The target is an ankyrin repeat protein from Burkholderiaceae.

Target sequence: MTMLFFAFQEALQRDPHRLAVASEVVRAGADPLQEVPDYGSPLGVMLNNSHPEFLRAMLDGGVDPNTMIEGRRPIIFFVARESTSGSLRLLVERGADVNRRDSLRNSVLYQALANRALDQIDYLLDHGANPNTYNINGESFPLGIWDDINTFAPNSPTYKKLIEIGDRIIKMGVKWPPETPEQIKARWGANPPRRLDDSKHPLP

Starting minibinder sequence: NKKKAKDLSPEELKEARKEFESKVDEFFDNADEILEAGKITGDKEKADKELKELFEEFNKKFEFFFKIFFN

All structures and binding effects described here were computed, not measured.

The first candidate was L51I+F70H. In the binder's second helix, L51 lay against target A28, and F70 against target M1 and Y39. Predicted binding was essentially unchanged, so the starting design remained the running best. I51 added target V25 while H70 kept only Y39, and gain and loss may have cancelled.

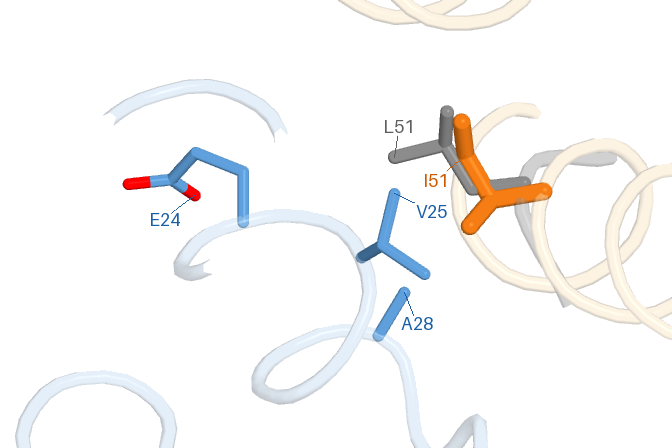
L51I is shown with target E24, V25 and A28, with the old side chain gray, the new one orange and target residues blue. Throughout, dashed lines are the polar contacts of just the one model drawn; the text follows the consensus of the predictions, so the two can differ.

Next came F20Y+V24I+N71H. On the first helix, F20 touched target L4 and F8, and V24 touched target F8 and A11; the terminal N71 hydrogen-bonded to target Y39. The set was predicted to weaken binding and was dropped. Y20 and I24 only grazed the target, and H71 touched Y39 without the hydrogen bond. The larger side chains may have fitted poorly around target F8.

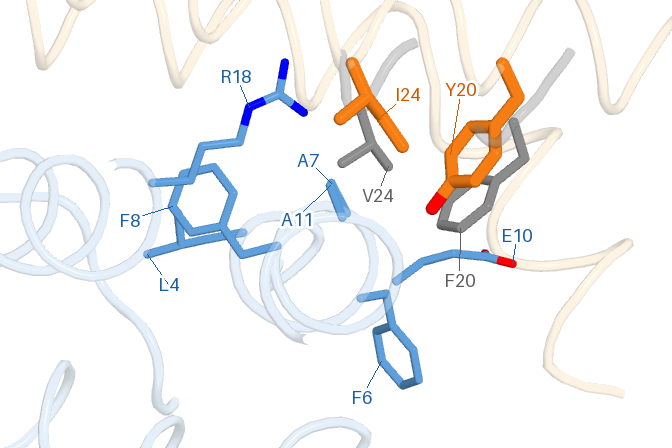
V24I and F20Y appear with target L4, A7, F8 and A11.

In R17E+F55W, the original R17 rested on target M3 and A7, and F55 on target V25, A30, D31 and P32. Predicted binding was improved, making this the running best. E17 only brushed M3, but W55 traded V25 for target L43 and hydrogen-bonded to the D31 backbone. Tryptophan's broad ring and NH donor plausibly suited this loop, though neither change was tested alone.

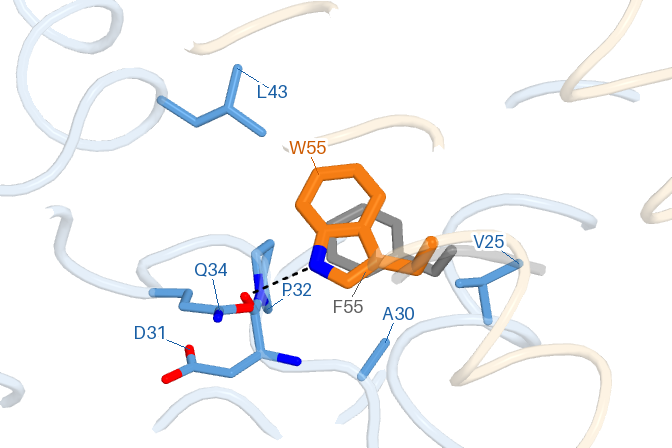
F55W is drawn with target A30, D31, P32 and L43.

D48E+F65H altered binder residues that touched target A28 and L4, respectively. Predicted binding was weaker, and the pair was set aside. E48 still met A28, whereas H65 hardly reached L4, suggesting a loss of nonpolar contact.

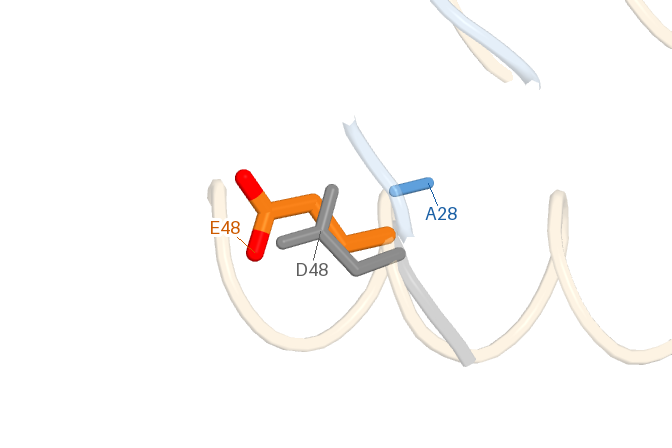
D48E is shown beside target A28.

F27Y+K52M+F69R replaced side chains lying against target V25, G29 and L4, in that order. The candidate was predicted to diminish binding and was not kept. The binder shifted: M52 spanned target A28 to A30, but Y27 and R69 left their old partners, and binder F20, F28 and W55 each lost contact area. Adding polarity at nonpolar sites may have unseated the helices.

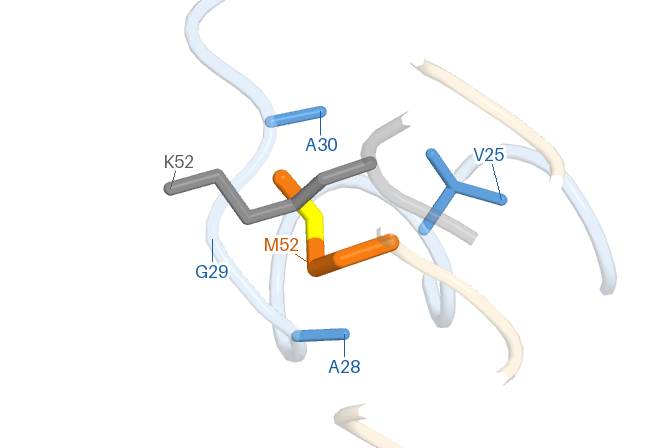
K52M appears with target A28, G29 and A30.

F65E+F66H changed neighboring rings, with F65 touching target L4 and F66 touching target F5, Y39 and P42. Predicted binding was reduced, so the running best stood. E65 made no lasting contact, and H66 kept only Y39. Its new hydrogen bond there apparently could not repay the lost hydrophobic burial.

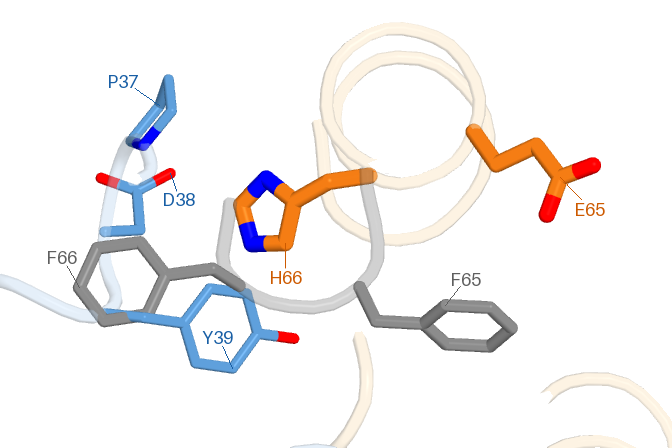
F66H and F65E are shown near target P37, D38 and Y39, with the old binder overlaid on the new pose.

Before L51F+E63R, binder L51 met target A28 and E63 met target V36. Predicted binding was far weaker, and the pair was discarded. The complex could not be modelled reliably, so contacts offered no explanation; crowding by the ring or the charge reversal could have contributed.

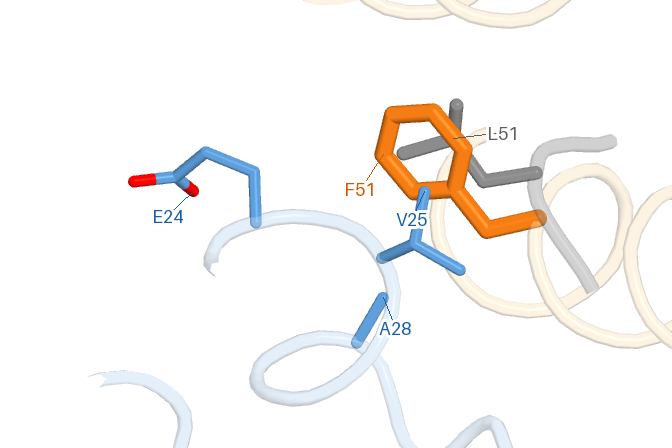
L51F is drawn with target E24, V25 and A28.

F28E+W55R involved both helices: F28 sat among target L12, R18, V21 and A22, while W55 covered target A30 to P32 and L43. This candidate was predicted to weaken binding greatly and was rejected. No dependable arrangement emerged, probably because charges are costly to bury where large rings had been.

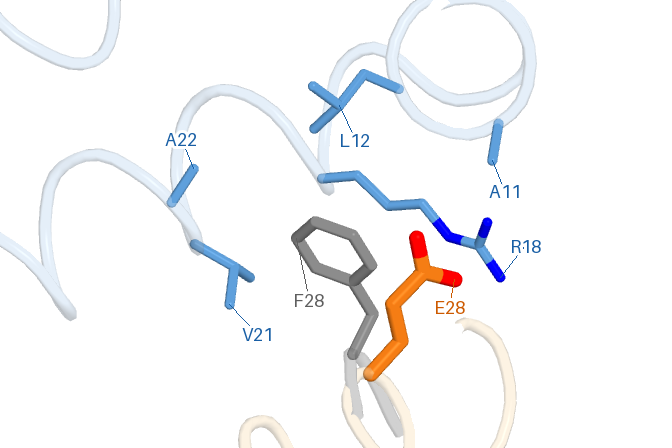
F28E appears with target L12, R18, V21 and A22, with the variant overlaid on the earlier pose.

F28N+D32K+D48W changed the same F28, along with D32, which hydrogen-bonded to target H17, and D48, which touched target A28. Predicted binding was sharply reduced, and nothing was carried forward. The binder's placement was again uncertain. Losing F28 was a plausible cause, but the other changes could not be excluded.

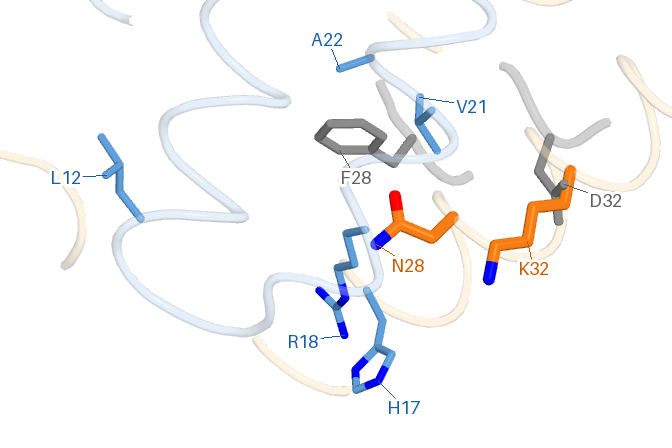
F28N and D32K are shown with target L12, H17, R18, V21 and A22.

In K52R+F70E, the lysine had touched target G29 and the phenylalanine target M1 and F5. The pair was predicted to boost binding and became the running best. R52 retained G29 and hydrogen-bonded to the target A28 backbone, E70 lay against target Y39, and binder W55 gained a hydrogen bond to target Q34. Arginine's reach and extra donors may have helped it engage the end of the target helix.

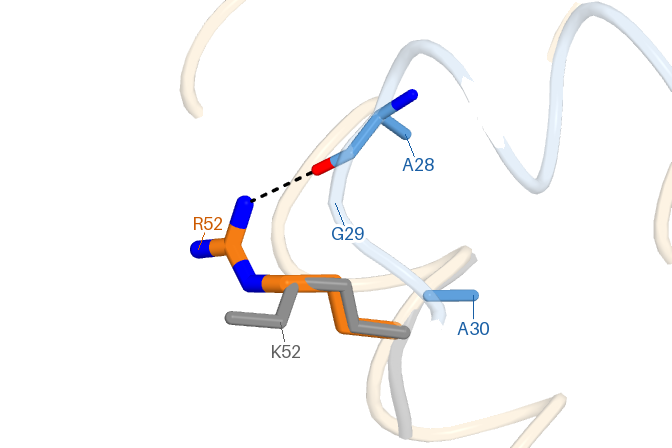
K52R is drawn with target A28, G29 and A30.

N59H+F62L followed. By then N59 only skimmed target Q34 and V36, while F62 contacted target L4, F5, P42 and L43. Predicted binding was stronger, and both changes were adopted. H59 rested against Q34 and hydrogen-bonded to its backbone, while L62 kept only L43. The histidine's closer fit may have outweighed the lost contacts, or leucine may simply have fitted more easily.

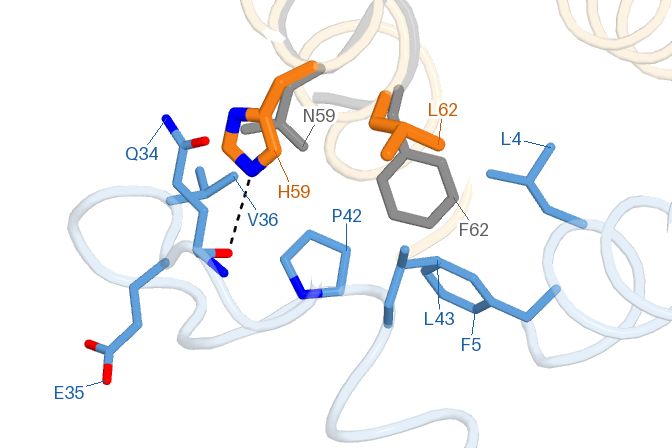
F62L and N59H appear with target L4, F5, Q34, P42 and L43.

For E17Q+E56K+E70L, the starting contacts were faint for E17 (target A7) and E70 (target M1 and Y39), while E56 hydrogen-bonded to target Q34. Predicted binding stayed about level, leaving the running best in place. Q17 met target M3 and L70 met target T2. K56 lost hold of Q34, but binder H59 gained a further hydrogen bond to it, perhaps compensating.

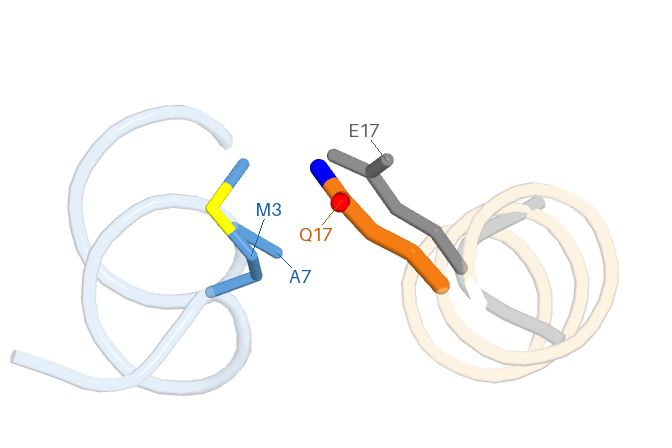
E17Q is shown with target M3 and A7.

F28Y+L35F+E70D changed F28 in its site between target L12 and V21, L35 against target V21 and E24, and the lightly engaged E70. Predicted binding fell steeply, and the candidate was abandoned. Y28 stayed in the site but lost V21, F35 kept only E24, and D70 touched target Y39. Binder F20 also lost target F8. A poorly accommodated hydroxyl or added bulk may have disturbed the nonpolar fit.

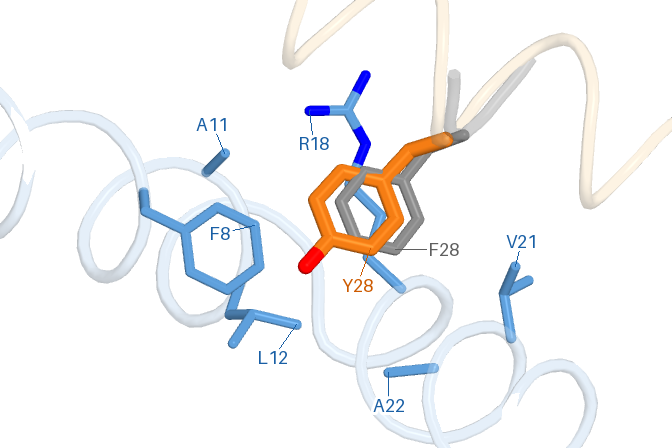
F28Y is drawn with target F8, L12, R18, V21 and A22.

D25Q+L35A replaced an aspartate salt-bridged to target R18 and the leucine against target V21 and E24. The pair was predicted to diminish binding and was not retained. Q25 offered R18 only a hydrogen bond, and A35 fell out of contact, so both charge pairing and nonpolar cover probably suffered.

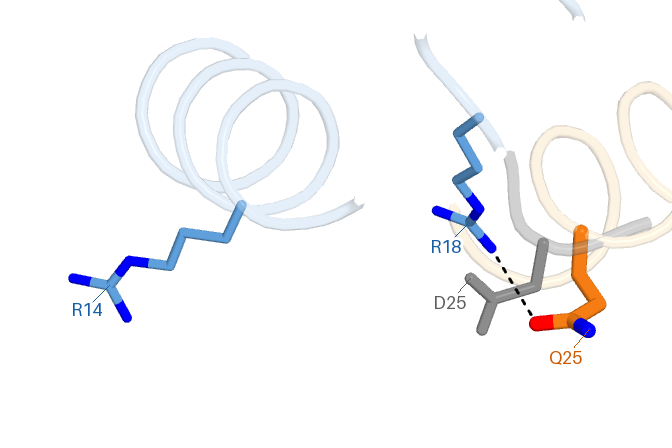
D25Q appears with target R14 and R18.

In L8M+F20L+L35I, the loop residue L8 had no regular partner, F20 touched target L4 and F8, and L35 touched target V21 and E24. These changes were predicted to strengthen binding, giving a new running best. M8 stayed clear, I35 kept the same partners, and L20 met target M3, L4 and A7. Binder F28 gained target F8 and A11, and binder D29 formed a salt bridge with target R18. The smaller residue at 20 may have let the first helix settle more snugly.

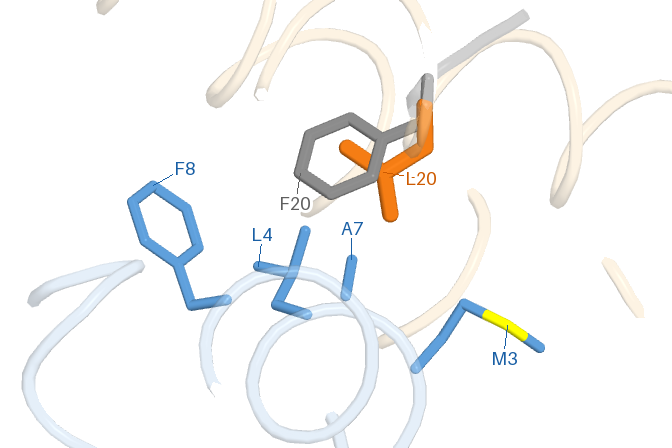
F20L is shown with target M3, L4, A7 and F8.

D32E+F66N changed D32, which hydrogen-bonded to target H17 and touched V21, and F66, which covered target L4 and Y39 to P42. Predicted binding was reduced, and the running best was kept. E32 lost H17 and approached the like-charged target D15. N66 touched target V36 and Y39 and hydrogen-bonded to the P37 backbone, but gave up most of the ring's contacts. Repulsion and lost burial both seemed likely costs.

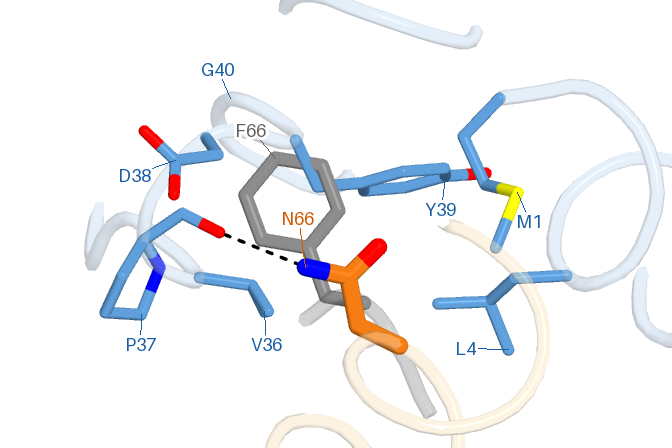
F66N is drawn with target L4, V36, P37, Y39 and G40.

The overall best design carried L8M+R17E+F20L+L35I+K52R+F55W+N59H+F62L+F70E. Its interface was modelled with confidence, and its predicted binding was far stronger than at the start.

Final sequence: NKKKAKDMSPEELKEAEKELESKVDEFFDNADEIIEAGKITGDKEKADKELRELWEEFHKKLEFFFKIFEN

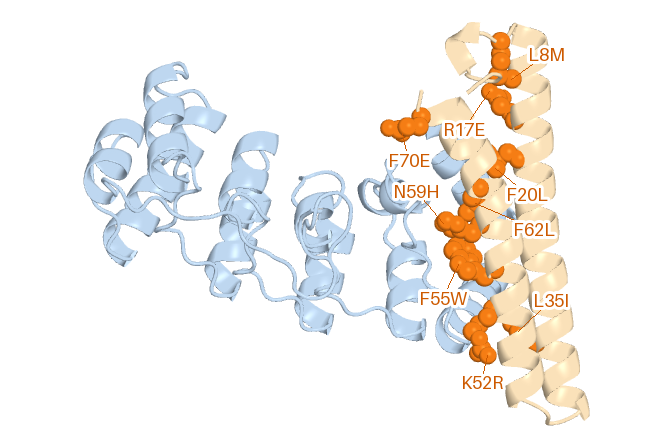
The final complex shows the target in pale blue and the binder in pale orange, with side chains that differ from the start as orange spheres.

Because changes always came in groups, individual preferences remained inferences. The predictions favored a hydrophobic core, with binder F28 against target F8, A11 and V21, W55 against target P32 and L43, and F66 against target L4 and Y39 to P42. Moderately sized aliphatic residues suited binder positions 20, 24, 35, 51 and 62.

Around that core, the models favored acidic binder residues D25 and D29 facing target R18, a short D32 beside target H17, and hydrogen-bond donors R52 and H59 at the backbone of target A28 and Q34. Binder positions 17 and 70 appeared tolerant. The predictions argued against replacing binder F28, even with tyrosine, against polar substitutions at 65, 66 and 69 or a charge at 55, and against added bulk at 20, 24, 35 and 51.